# Antibody Fv variants against a DUF6471 domain-containing protein

The target was a DUF6471 domain-containing protein from Gammaproteobacteria.

Target sequence: MSQKNHETAHEKTDSTIPSLAADWRQLVQRLLKAEMSKRGTKYQDLSDRLSNIGIHQSADNLRNKVNKGIMGADLLLQIMYVLNMRKIERDDIIDIFTDLGSPLE

Starting Fv, with heavy (HC) and light (LC) chains each numbered sequentially: VH: EVQLVESGAEVKKPGSSVKVSCKASGGTFSSYMISWVRQAPGQGLEWMGRINLKFDIAQYAQKFQGRVTITADESTSTAYMELSSLRSEDTAVYYCARVVRKNGVLLMDYWGQGTTVTVSS VL: QSALTQPASVSGSLGQSVTISCTGTSSDVVYLSSLSWYQQHPGKAPNLMIYDTNRASGVSNRFSGSKSGNTASLTISGLQAEDEADYYCSSSADSGGFVFGGGTKLTVL

Modelled complex:
């Protein structure tokens, strides 16, 4: 599973190493959940904020998309905007992957 | 500024469990990374695992996988390490340490005072 | 067995310089760019001294780190009595965890 990534020569342990694509989905989930927790925002609140800017997503649909870590880039940016999320830092990406056991560096 | 204060010494019997606490003060606990490191008498340092509170991820050294659990309670700013199925070779001083990334390097910049756990019949 | 090898002990006289080495025993699982050095006095917690080749805040310029090939070195110049301690190198592993060297006891003569 190294078609899309910069895996090093130490790869190839198989049964406990998640696929890199699944780790990128977990990245999205963990970034958004961390920001929601920091702001005390529940999925219904998130749905309401998106509605205020003309974006219609139910709380249940948002929960599903965040938990799967799969959404369009436009929705991700809309969520970042209504949460007043200032940035995604490269070090946060590195740290999440390191902690999941699949370090990028 | 940042301080980590660990719970007191423990005497345990083989087969039991121990849970060591690490209370943090200073800084923003919800964004901390905390490692647990142990040191048997006369021996070196041994990394056990780490919790990333910001992203809710725990990682364990393979040697301890299945016996160690690292958790935290944000309301009390306290991290915990629980080691189960204790044996005499688990007798050690257990340290908690805050982990930060500086210039791409993960390092342990603040350490607790250590908790002595003695496992004896 | 540790993936990082340190000498068990090193000694030097007051005012002299000593060097403590830390060598990877498995080159593909330990990265020198993520290596750090810790000092531990008896009965005390470890204290961060060097990360990569940088001194931690408040650490005397008598302490320096260097690396070459698969070996990192901690050099202590102008040895003082309080430098007598155990010294550990530590680095990242492939799994994203940490490994420690076996430690080096420094004796100041």
């Amino acid at each position: 599973m190294s078609q899309k990534n910069h895996e090093t020569a130490h790869e190839k342990t198989d049964s406990t190493i998640p696929s890199l694509a699944a780790d990128w989905r977990q990245l999205v989930q963990r970034l958004l959940k961390a920001e929601m927790s920091k702001r005390g925002t529940k999925y219904q609140d998130l749905s309401d904020r998106l509605s205020n800017i003309g974006i219609h997503q139910s709380a249940d649909n948002l929960r599903n998309k965040v938990n799967k870590g799969i959404m369009g880039a436009d929705l991700l940016l809309q969520i970042m905007y209504v949460l007043n999320m200032r940035k995604i830092e490269r070090d946060d990406i590195i740290d999440i992957f390191t902690d999941l056991g699949s370090p990028l560096e | 500024e940042v301080q980590l204060v660990e719970s007191g010494a423990e005497v345990k019997k083989p087969g039991s469990s121990v849970k060591v606490s690490c209370k943090a003060s200073g800084g923003t606990f919800s964004s901390y990374m905390i490692s647990w490191v142990r040191q048997a008498p006369g021996q070196g340092l041994e990394w056990m695992g780490r919790i990333n509170l910001k992203f809710d991820i725990a990682q364990y050294a393979q040697k301890f996988q299945g016996r160690v659990t690292i958790t935290a309670d944000e309301s009390t700013s306290t991290a915990y390490m629980e080691l189960s199925s204790l044996r005499s070779e688990d007798t050690a001083v257990y340290y908690c340490a805050r982990v930060v990334r500086k210039n791409g390097v993960l390092l342990m910049d603040y350490w607790g005072q250590g908790t002595t756990v003695t496992v004896s019949s | 067995q540790s993936a990082l090898t340190q000498p068990a002990s090193v000694s030097g006289s007051l005012g002299q310089s000593v060097t403590i080495s830390c060598t990877g025993t498995s080159s593909d699982v330990v990265y020198l760019s993520s290596l750090s050095w810790y000092q531990q006095h008896p009965g005390k917690a470890p204290n961060l001294m060097i990360y990569d080749t940088n001194r931690a805040s408040g650490v005397s310029n008598r302490f320096s780190g260097s690396k070459s090939g698969n070996t990192a070195s901690l050099t202590i110049s102008g040895l003082q009595a309080e430098d007598e301690a155990d010294y550990y190198c530590s680095s990242s592993a492939d799994s994203g965890g940490f490994v420690f060297g076996g430690g080096t006891k420094l004796t100041v003569l």

All structures and outcomes here were computed predictions, not measurements.

Candidate 1. LC D94→S replaced a CDR-L3 aspartate that only grazed target G101 and P103. With this replacement, predicted affinity for the target rose. The serine brushed the same loop residues and the pose shifted. Removing a negative charge near an acidic target may have helped, although the contacts did not establish that. This became the current lead.

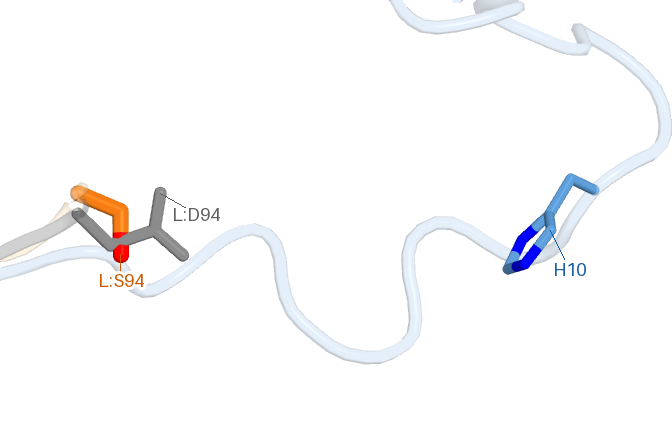
LC D94→S near target H10, with the old side chain in gray, the new one in orange and the target in blue. Each close-up shows one of several predicted models, with close polar atoms joined by dashes; a bond that most other predictions lack is treated as absent in the text.

Candidate 2. HC F55→H changed a CDR-H2 phenylalanine that lay against target R30, L31, A34, D92 and I96 and made a backbone hydrogen bond to R30. The consequence was worse predicted binding. The variant could not be placed reliably, but the smaller, more polar ring probably suited this largely hydrophobic helical patch less well. F55 stayed.

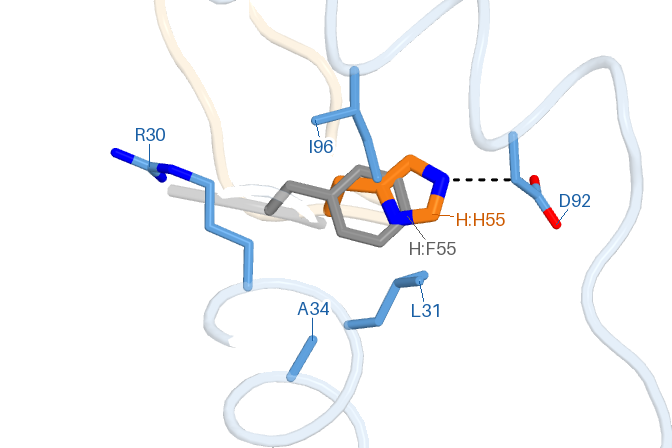
HC F55→H with target R30, L31, A34, D92 and I96.

Candidate 3. HC I57→N altered a CDR-H2 isoleucine nestled among target R30, I96, D99 and L100. In short, binding was likely far worse. No dependable pose emerged. Asparagine is close to isoleucine in size, so the likely cost was putting a polar amide against nonpolar side chains. The current lead kept I57.

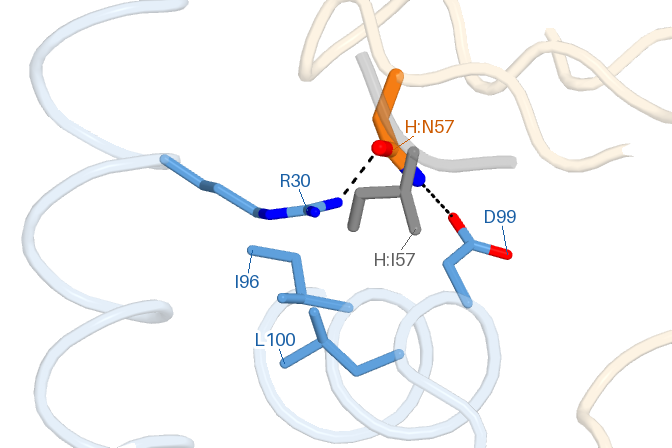
HC I57→N with target R30, I96, D99 and L100.

Candidate 4. LC S95→L enlarged a CDR-L3 serine that skimmed target T98, G101 and P103. This likely made the Fv a looser binder than the current lead. Leucine made the same marginal contacts, while HC Q59 gained a hydrogen bond to the backbone of target T98. Those contacts did not explain the loss, though the leucine may have been left poorly buried. It was dropped.

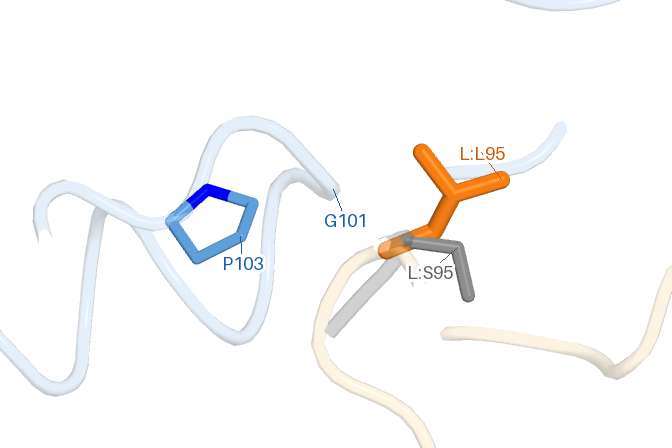
LC S95→L with target G101 and P103, the old binder superimposed on the new pose.

Candidate 5. LC V29→Y put an aromatic ring at a CDR-L1 position with no persistent target contact. What it did to predicted binding was essentially nothing. The tyrosine found no steady partner either, presumably because it lay too far from the target, and the current lead stood.

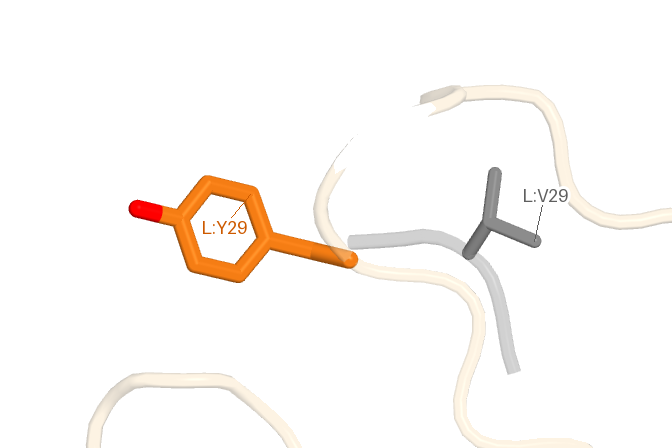
LC V29→Y, the old binder superimposed on the new pose, with no target residue near enough to draw.

Candidate 6. HC F55→R placed a long, charged side chain where the phenyl ring had covered target R30, L31, A34, D92 and I96. Due to this replacement, the modelled interaction was severely undermined. There was no trustworthy pose to inspect. Although target D92 was nearby, the charge probably fitted badly among the hydrophobic residues and beside target R30. F55 was retained.

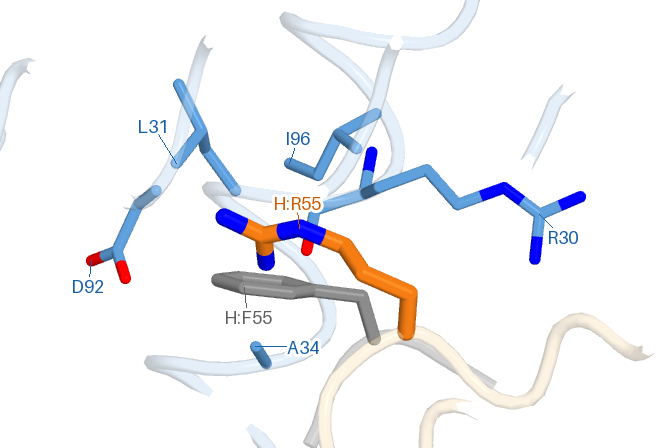
HC F55→R with target R30, L31, A34, D92 and I96, the variant overlaid on the earlier design's pose.

Candidate 7. LC G96→V added a branched side chain to a CDR-L3 glycine in glancing contact with target T98 and P103. With this change, predicted affinity fell sharply, and the binding geometry became uncertain. Valine may have crowded its neighbours or disfavored a backbone conformation open to glycine. The current lead was unchanged.

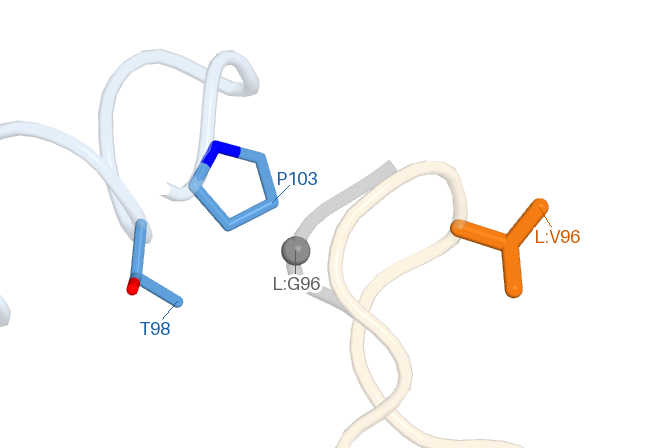
LC G96→V with target T98 and P103, the variant overlaid on the earlier design's pose.

Candidate 8. HC F55→W enlarged the ring resting on target R30, L31, A34, D92 and I96. As a consequence, computed binding worsened. Tryptophan still met target L31, A34, D92 and I96, but the pose moved, and both the packing against R30 and the backbone hydrogen bond to it disappeared. The indole seemed too bulky to sit as phenylalanine had, and it was not kept.

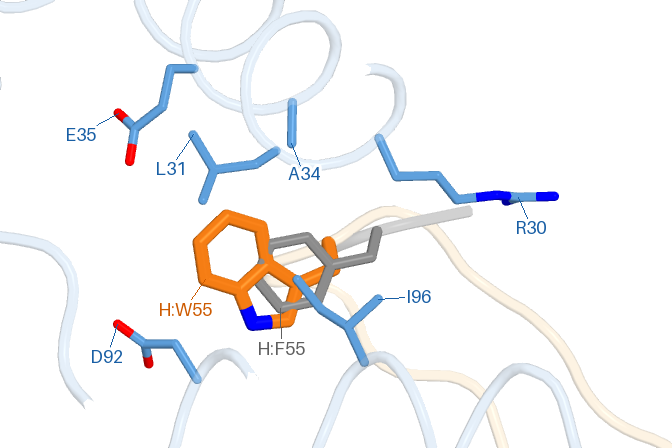
HC F55→W with target R30, L31, A34, E35, D92 and I96.

Candidate 9. HC K54→N replaced the CDR-H2 lysine that formed a salt bridge with target D92. The short version was likely much weaker binding. The complex could not be modelled with confidence, but a short, neutral amide cannot supply that ion pair, which probably accounted for the loss. The lysine remained.

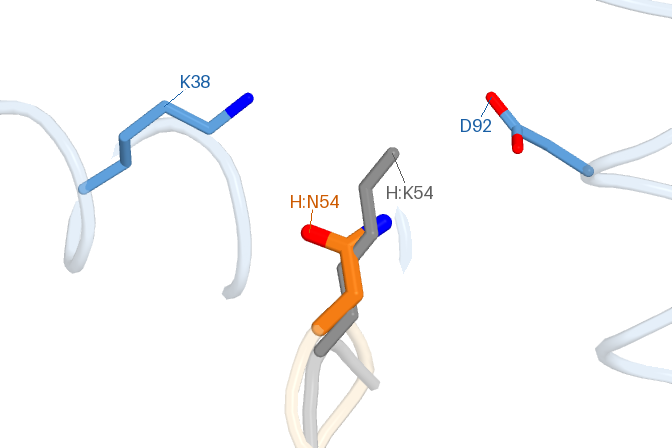
HC K54→N with target K38 and D92.

Candidate 10. LC S92→L changed a CDR-L3 serine that had no consistent contact with the target. This likely made the Fv a tighter binder than the current lead. Leucine just reached target T98, and HC Y60 came to rest against target T8. Such modest contacts offered only a partial explanation; the leucine may also have filled space and steadied its loop. The candidate became the current lead, carrying LC S92→L/D94→S.

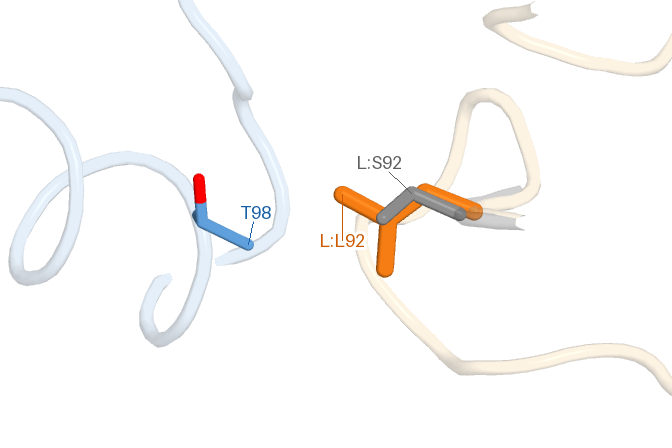
LC S92→L with target T98, the old binder superimposed on the new pose.

Candidate 11. LC V30→R introduced a positive charge at a CDR-L1 valine that lightly touched target E105. Its effect on predicted binding was negligible. Arginine formed no salt bridge with E105, nor any other lasting target contact. The pose shifted and HC Y60 left target T8, suggesting that this contact mattered little. The replacement was set aside.

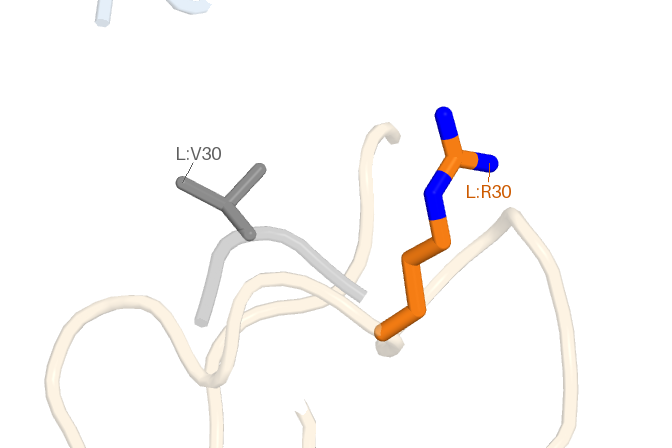
LC V30→R, the old binder superimposed on the new pose, with no target residue near enough to draw.

Candidate 12. HC K54→R exchanged the lysine paired with target D92 for another basic residue. The modelled interaction was essentially undisturbed. Arginine preserved the salt bridge. Taken with the asparagine result, this suggested that the position needed a positive charge with enough reach, which either side chain could provide. The current lead kept lysine.

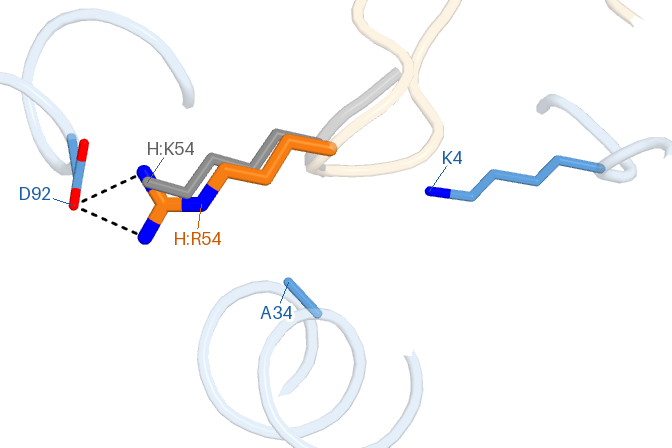
HC K54→R with target K4, A34 and D92.

Candidate 13. HC L106→N put a polar residue in place of a CDR-H3 leucine that brushed target D95 and T98. Through this replacement, predicted affinity fell. Asparagine retained only the faint D95 contact. In the shifted pose, HC R101 gained a salt bridge to target D91 and packing against I94, while HC Y60 lost target T8. The leucine may have supported the neighbouring loops in a way those gains could not offset, and it stayed.

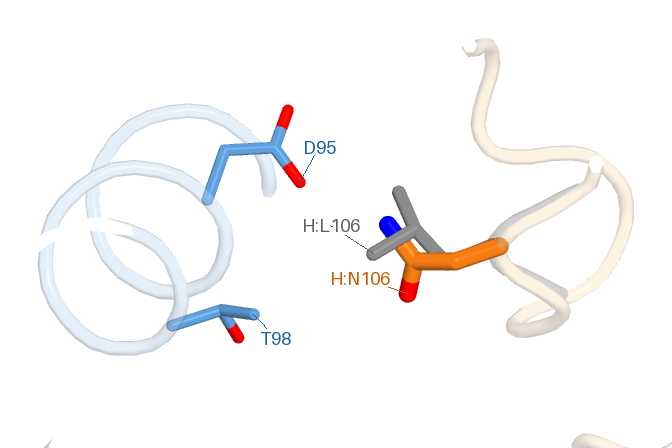
HC L106→N with target D95 and T98.

Candidate 14. HC M33→K changed a CDR-H1 methionine that made only slight contact with target D95 and D99. The consequence was improved predicted binding. Lysine lay against D95 and formed a salt bridge with it. HC N52 stopped packing against target D99 but kept its hydrogen bond, and HC Y60 lost target T8. Placing a charge on a similarly long, flexible side chain beside the acidic helix probably outweighed those losses. This became the current lead.

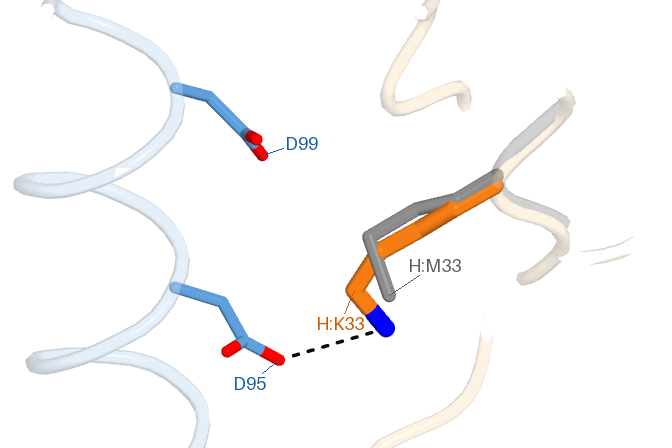
HC M33→K with target D95 and D99.

Candidate 15. HC F55→N substituted a small amide for the ring that contacted target R30, L31, A34, D92 and I96. Put briefly, binding was likely far worse. In an altered pose, asparagine kept only I96 of those partners and hydrogen-bonded to target D99. HC D56 also lost its backbone hydrogen bond to target R30, HC I57 its packing against target I96, and HC Q59 its packing against target D99. The ring therefore appeared to seat much of CDR-H2, and the current lead kept it.

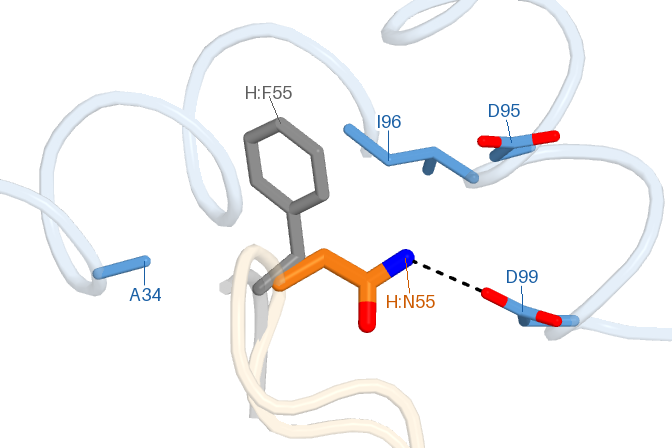
HC F55→N with target A34, D95, I96 and D99, the old binder superimposed on the new pose.

The best design overall was candidate 14, combining HC M33→K with LC S92→L/D94→S. It was predicted to bind far better than the starting Fv, and its interface was modelled with confidence.

Final sequence: VH: EVQLVESGAEVKKPGSSVKVSCKASGGTFSSYKISWVRQAPGQGLEWMGRINLKFDIAQYAQKFQGRVTITADESTSTAYMELSSLRSEDTAVYYCARVVRKNGVLLMDYWGQGTTVTVSS VL: QSALTQPASVSGSLGQSVTISCTGTSSDVVYLSSLSWYQQHPGKAPNLMIYDTNRASGVSNRFSGSKSGNTASLTISGLQAEDEADYYCSSLASSGGFVFGGGTKLTVL

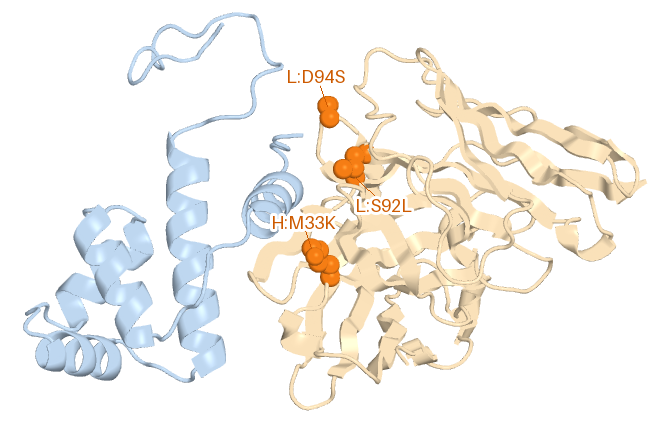
The whole final complex, with the target in pale blue, the binder in pale orange and the side chains that differ from the start as orange spheres.

The predictions favored a binder that met the target's acidic helix with long, positively charged side chains. HC K54 paired with target D92, HC K33 and R101 with target D95, and HC R50 with target D99, which HC N52 and Q59 also contacted. Arginine served about as well as lysine at HC 54. Beside these charges, the patch around target L31, A34, I96 and L100 favored hydrophobic partners: phenylalanine at HC 55, which outperformed every replacement tried, and isoleucine at HC 57. Backbone hydrogen bonds from HC F55 and D56 tied that loop to target R30.

The light chain contacted the edge of the site, with LC Y31 against target E105. There the predictions preferred leucine at LC 92, serine at LC 94 and 95, and glycine at LC 96, while the larger residues tried at LC 29 and 30 added nothing. They argued against adding bulk at LC 95 or 96, removing the charge at HC 54, enlarging the ring at HC 55, or putting polar side chains at HC 55, 57 or 106.